# A Glutamate on a Helix: Designing a Nanobody Against a Histidine Phosphatase

A single glutamate, negatively charged and set among small and greasy neighbors on a helical surface, gives this binding site its character. Any binder that covers it has to do something about that charge. The protein is a histidine phosphatase family member from a Chitinophagaceae bacterium, and the binder is a nanobody, which reaches its target mainly through three loops.

Target: MKYAISFCFCLMLLGVKAQTTTIILLRHAEKDTTQQTAMMKANPPLTAAGELRASKLLTVLKAYRPDIIYSTNFTRTKATVTPLAQKFNKEIQLYDAKDLVKFAAELEAQKGKTMVVAGHSNTTPALVNLLIKQTKYKDLPDSIYNKFWIVTITNGVATEQVVEY

Starting design: QVQLVESGGGLVQPGGSLRLSCAASGITNIYYVIGWYRQAPGKQRELVARSSSFGITRYADSVKGRFTISRDNDKSTVYLQMNSLKPEDTAVYYCNIVRFGSGGTGGQSSWGQGTQVTVSS

Structure prediction before any mutation:
Amino acid sequence: MKYAISFCFCLMLLGVKAQTTTIILLRHAEKDTTQQTAMMKANPPLTAAGELRASKLLTVLKAYRPDIIYSTNFTRTKATVTPLAQKFNKEIQLYDAKDLVKFAAELEAQKGKTMVVAGHSNTTPALVNLLIKQTKYKDLPDSIYNKFWIVTITNGVATEQVVEY
Amino acid sequence: QVQLVESGGGLVQPGGSLRLSCAASGITNIYYVIGWYRQAPGKQRELVARSSSFGITRYADSVKGRFTISRDNDKSTVYLQMNSLKPEDTAVYYCNIVRFGSGGTGGQSSWGQGTQVTVSS
């Protein structure tokens, strides 16, 4: 009896150590390419279809509770994760896509957390490659807005899956 | 089949108000974006205001603070309250809905017939 209780307590502590870090990485949704000004061409908003896709994340990711929501500092990336940020009452945290090596290390250090990361057709797959420590994924084609990655890290071992939505 | 019927357009003096209504029927999708666009003669159709089925709104800069998009309790009617109207707001106003088609890919768009708004003294 005494040894079984102590053993269960140790197992509960070891179970807490085996935390899984979950990183959901996505490109921004459909952008509006019809803008005429230089400012709006450089930082286009989402189309109506893009806003629809951003809302779809609420259902597609219903099994997840984001602890942190990251975005680059563009209108389209922030808008893509705004429905999730509002649902979970989170402020969107900005990251600088110019130093993805540093950002990948920051994500890896967030042990046991679920994080959502909005990026771009080139930076999102590059960040996935850094997290899985492989050169597996190429830039997304410009027309592809309906995919995201789920990267899970347990005891330093990363696995990933691609989800269409 | 989604059907959109606009009403509430008309002639109004500068500084006046109008409320546009769009009665939507046949929406079976959980997710959609519905709202208002306008087109003045010789100009391209432009966004005025739109709202997602979860209440995320977007306004054109030219109407922020003057126009408000809203929906009724059953979400079958969307409204555009237009206050402090200017001659530059003169246009045909169209209701639009975007939703995913079968298979969940690509946005499908449906348009109403439009309602004329004229702001003139």

Residues are numbered sequentially along each chain, so the nanobody numbers do not follow a standard antibody scheme.

The glutamate is the target's E51. Around it lie the target's A48, A49 and L52, with S55, K56 and L58 further along the helical stretch and P45 and L46 in a neighboring loop. In the starting design, the binder's R50 forms a salt bridge with E51, its F100 covers L52, R53 and K56, and its Y31 sits over S55, K56 and T59.

Structures and binding outcomes alike are computed here, the output of structure prediction and not of any experiment. Whether any of these nanobodies really binds is unknown.

## The second loop: positions 50 and 58

The first design makes one replacement, R to N at position 50, in the binder's second loop. It is predicted to diminish binding by a large margin, and the starting design stays the best so far. In that design, R50 pairs with the target's E51, hydrogen-bonds through its side chain to the backbone of L46, and rests against A48. With N50, the prediction no longer settles on a dependable placement, so there are no new contacts to read. Asparagine is polar but shorter and uncharged, so the likely cost is the lost charge pairing with E51.

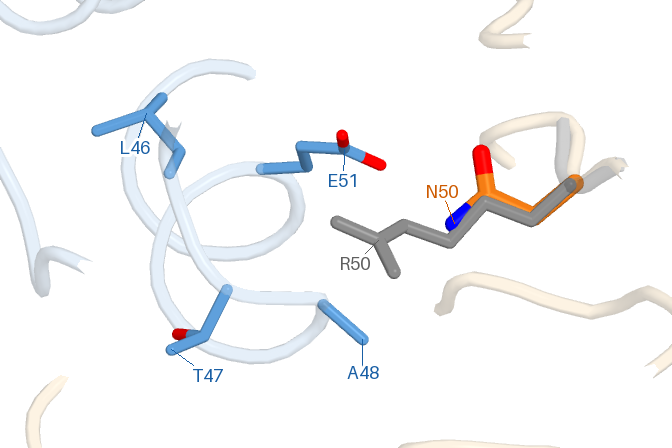
R50N in orange over the earlier R50 in gray, laid onto the earlier design's pose, with the target's L46, T47, A48 and E51 in blue. The close-ups each come from a single predicted structure, whose polar contacts are dashed; a bond that most other predictions lack is treated as absent in the text.

The next design turns to the other arginine of this loop, with R to H at position 58. It comes out far behind in the prediction, and R58 is kept. Before the change, R58 lies against the target's P45, at the edge of the site. Afterward, the modelled complex has no trustworthy arrangement. Histidine is shorter and mostly uncharged at neutral pH, which may matter here, but one contact with a proline does not explain so large a drop.

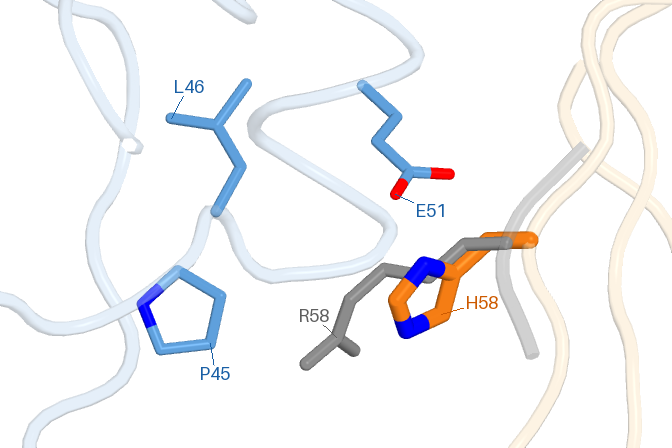
R58H, shown with the target's P45, L46 and E51.

## The first and third loops: positions 31 and 107

In the first loop, the replacement is Y to L at position 31. This design is predicted to boost binding by a large margin over the starting design, and it becomes the best design so far. The surprise is in the contacts. Y31 touches the target's S55, K56 and T59 and hydrogen-bonds to T59, whereas L31 is seen only against K56. A count of interactions would have favored tyrosine, so the contacts do not explain the gain. One possibility is that a bulky aromatic ring fits poorly at this spot.

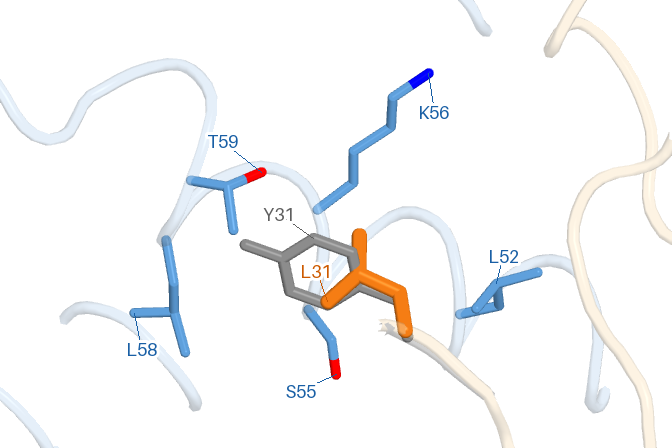
Y31L, shown with the target's L52, S55, K56, L58 and T59.

With L31 in place, the third loop changes from G to I at position 107. The design comes out ahead in the prediction, a plain improvement, and I107 is carried forward with L31. Glycine has no side chain to offer and only grazes the target's A49 and L52. Isoleucine settles against A49. The gain probably comes from giving this small, nonpolar patch a greasy partner.

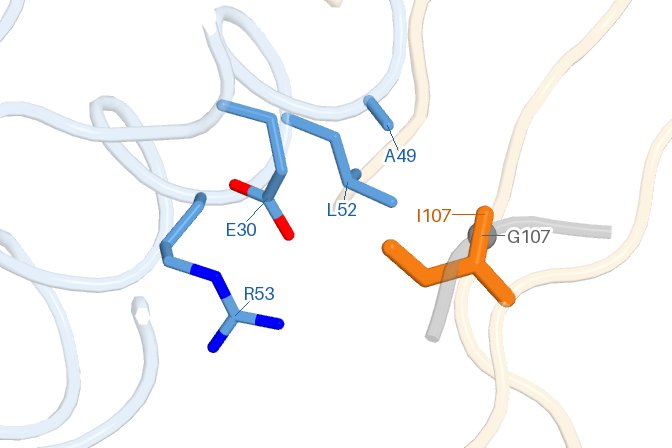
G107I, shown with the target's E30, A49, L52 and R53.

## Charge in the second loop, and a neighbor in the first

Position 58 comes up again, this time as R to E, which reverses the charge. Binding is predicted to fall sharply, and the best design so far keeps its arginine. R58 again starts from its contact with the target's P45, and with E58 the prediction cannot place the binder reliably. A negative side chain may be unwelcome on a surface that includes E51. Histidine and glutamate both lack arginine's full positive charge, and both fare far worse.

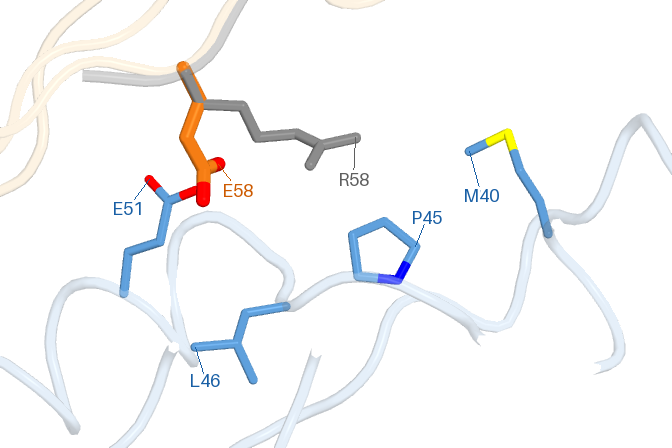
R58E, laid onto the earlier design's pose, with the target's M40, P45, L46 and E51.

In the first loop, next to L31, the replacement is Y to T at position 32. The prediction calls this one level with the best design so far, which is left unchanged. Y32 makes only marginal contact with the target's L52, and T32 does the same. A large aromatic side chain has given way to a small polar one, apparently because so little of the interface depends on it.

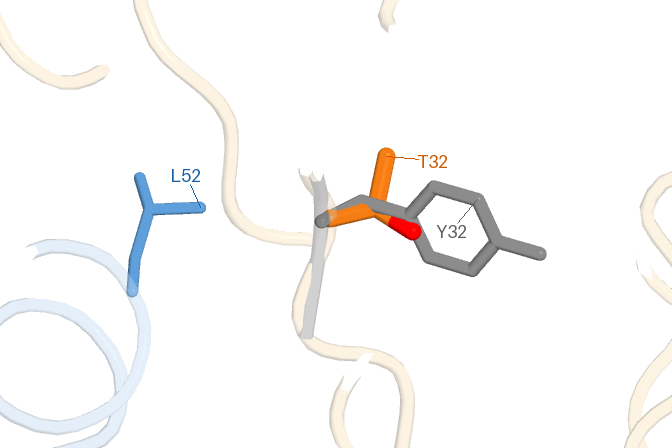
Y32T, shown beside the target's L52.

Position 50 is then changed from R to I. The design lands far behind in the prediction, so R50 remains. The arginine's salt bridge with the target's E51, its hydrogen bond to the backbone of L46 and its contact with A48 are all in place beforehand. With I50, no arrangement of the complex can be relied on. Isoleucine can offer greasy contact but can neither pair with a negative charge nor hydrogen-bond through its side chain, a plausible reason for the loss.

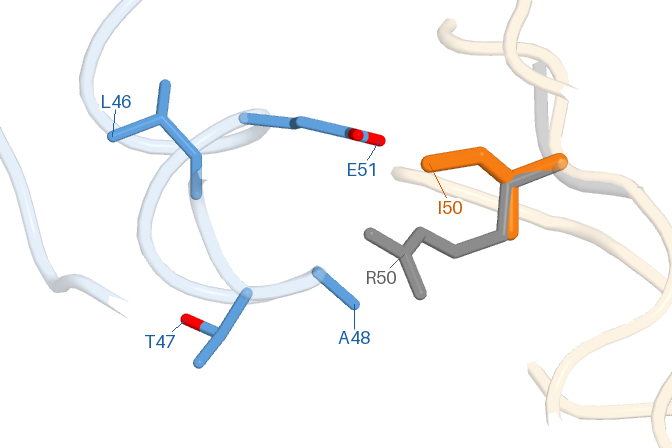
R50I, laid onto the earlier design's pose, with the target's L46, T47, A48 and E51.

## Around L52: positions 31, 100, 99 and 107

A second aromatic is now tried in the first loop, L to F at position 31. It is predicted to diminish binding greatly, and L31 stays. Leucine lies against the target's S55 and K56 in the best design so far, while phenylalanine keeps only S55. Tyrosine also trailed leucine here, even though it did touch K56. Losing that contact is therefore a weaker explanation than the one both aromatics share, a bulky ring that this spot seems to accommodate badly.

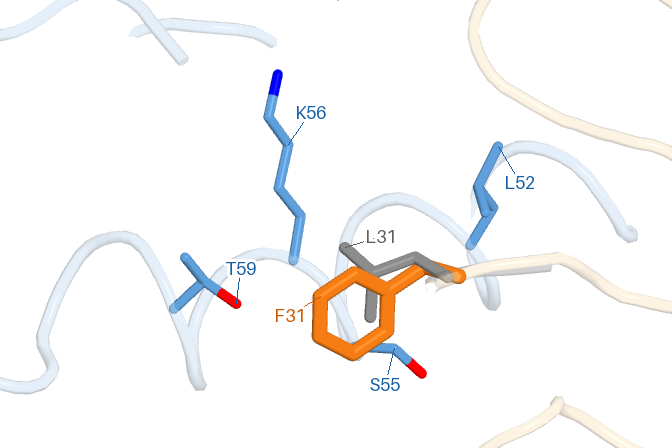
L31F, shown with the target's L52, S55, K56 and T59.

In the third loop, position 100 goes from F to Y. Predicted binding is about the same, and F100 is retained. The phenylalanine covers the target's L52, R53 and K56; the tyrosine holds L52 and K56 but gives up R53. Because the aromatic ring is preserved, the added hydroxyl and the missing R53 contact seem to matter little.

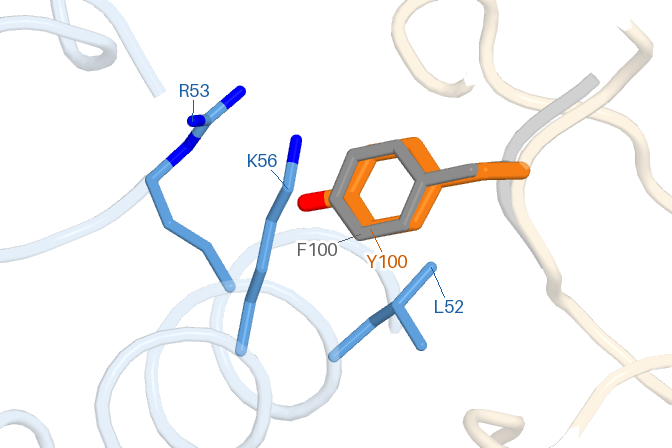
F100Y, shown with the target's L52, R53 and K56.

One residue earlier in the same loop, R becomes F at position 99. The outcome is again about even, and R99 stays in the best design so far. Both side chains do no more than brush the target's L52. Swapping a positive charge for an aromatic ring changes little, presumably because the residue sits at the margin of the contact.

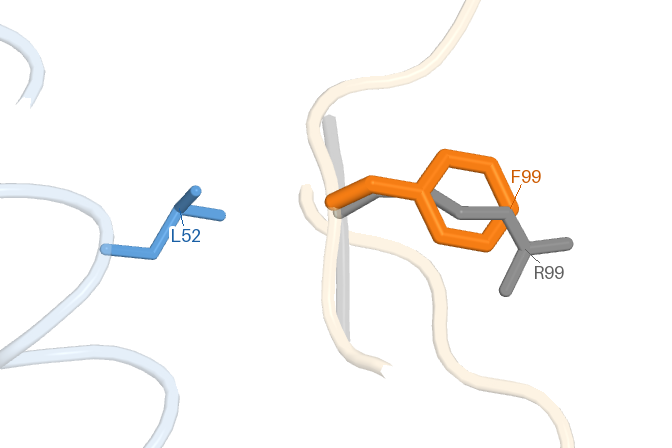
R99F, shown beside the target's L52.

Position 107 is revisited with I to F. The design neither gains nor loses appreciably in the prediction, and I107 is kept. Isoleucine meets the target's A49; phenylalanine meets A49, L52 and E30. Elsewhere, the binder's F100 loses its contact with R53. The larger side chain touches more of the target without a predicted benefit, and the contacts do not say why.

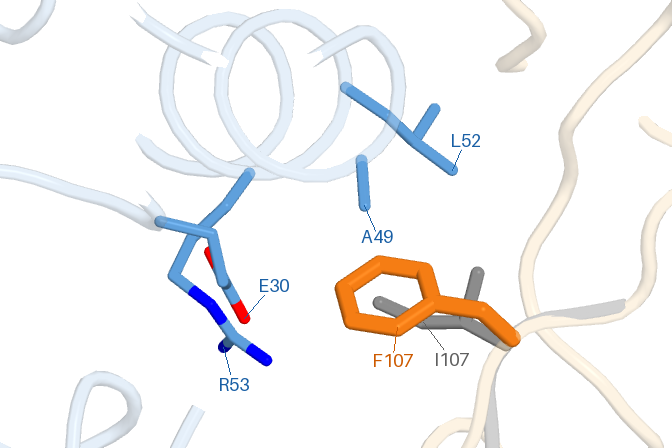
I107F, shown with the target's E30, A49, L52 and R53.

## Polarity at 31, shape at 100

Position 31 now changes from L to N. This design is predicted to boost binding, a plain step up, and N31 joins I107 in the best design so far. Leucine's contacts with the target's S55 and K56 give way to a contact with S55 and a side-chain hydrogen bond to the backbone of L52. A compact polar side chain that can make that bond is a reasonable explanation for the gain.

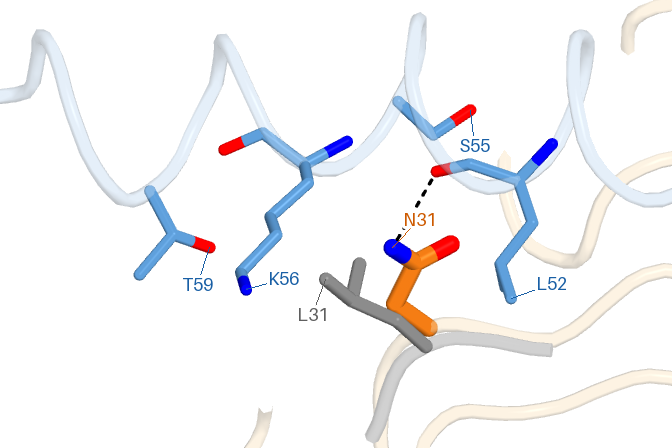
L31N, shown with the target's L52, S55, K56 and T59.

On this new background, position 100 is changed from F to M. The result is far behind in the prediction, and F100 holds its place. M100 still reaches the target's L52 but loses R53 and K56. The backbone hydrogen bond from the binder's G104 to K56 also disappears, while N31 gains contact with L52. Methionine is greasy but has no ring, and that may be what is missed.

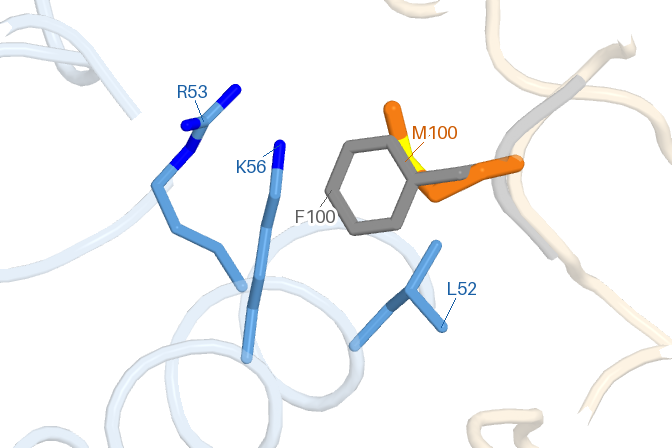
F100M, shown with the target's L52, R53 and K56.

The same position is then taken from F to L. Here too, binding is predicted to drop by a large margin, and phenylalanine is kept. L100 touches only the target's L52. At the same time, N31 loses both its hydrogen bond to the L52 backbone and its contact with S55. Leucine and methionine are both nonpolar, so greasiness alone does not appear to be enough; the ring shared by phenylalanine and tyrosine seems to count.

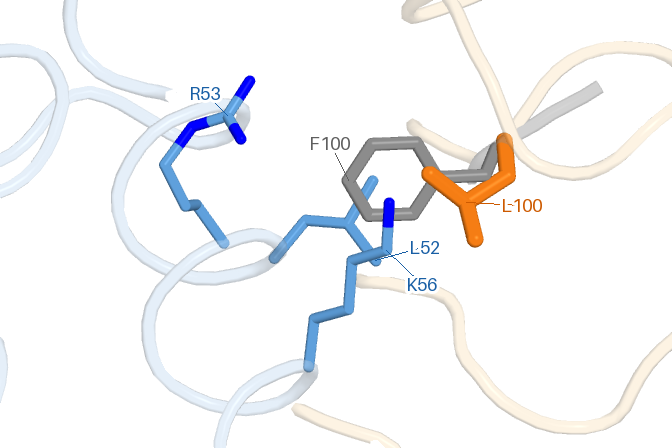
F100L, shown with the target's L52, R53 and K56.

## Position 50 and the glutamate

Position 50 is changed from R to T. The design is predicted to bind far less well, so the arginine is retained. T50 does hydrogen-bond to the target's E51, and the binder's R58 swings into a salt bridge with that same glutamate. Even so, the contacts of position 50 with L46 and A48 are gone. A polar side chain and a positive charge from elsewhere evidently do not make up for R50 in the prediction.

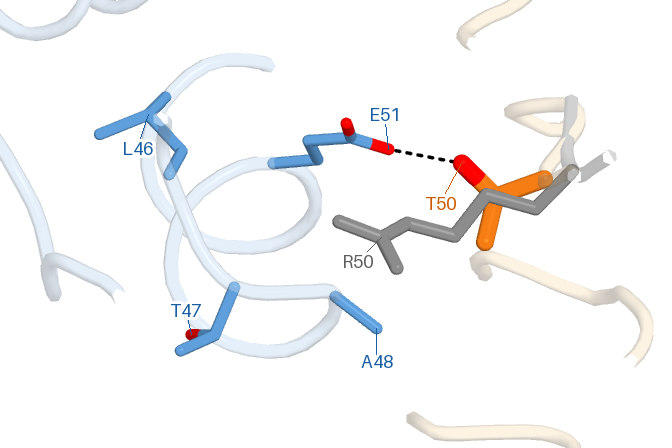
R50T, shown with the target's L46, T47, A48 and E51.

## The best design and what this target wants

The overall best design carries two changes from the start, Y to N at position 31 and G to I at position 107. It is predicted to bind far better than the starting design.

Final design: QVQLVESGGGLVQPGGSLRLSCAASGITNINYVIGWYRQAPGKQRELVARSSSFGITRYADSVKGRFTISRDNDKSTVYLQMNSLKPEDTAVYYCNIVRFGSGGTGIQSSWGQGTQVTVSS

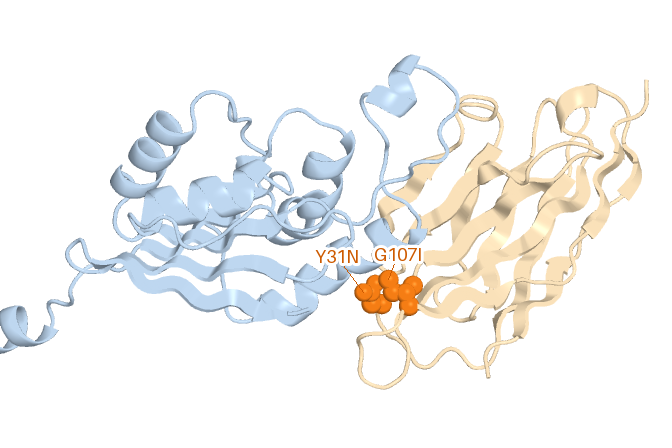
The whole final complex, with the target in pale blue, the binder in pale orange and the changed side chains as orange spheres.

For the target's E51, the predictions favor a binder arginine at position 50, which also reaches the L46 backbone and A48. Asparagine, isoleucine and threonine all fall far short, so neither polarity nor greasiness alone replaces it. Arginine is also favored at 58, near P45, where histidine and glutamate both fail badly in the prediction, although its modest contact leaves the reason uncertain.

Over L52 and K56, position 100 calls for an aromatic side chain. Phenylalanine and tyrosine are predicted to be about equal, while methionine and leucine are best avoided. Beside S55, position 31 favors compact asparagine, then leucine, with tyrosine and phenylalanine well behind. Against A49, position 107 favors a greasy side chain over glycine, and going from isoleucine to phenylalanine brings no further gain.

Positions 32 and 99 tolerate the one replacement tried at each, which makes them poor places to look for large gains. In the final model, V33, F54, I56, V98 and the backbone of G104 also meet the target, but none of them was varied, so their importance remains open.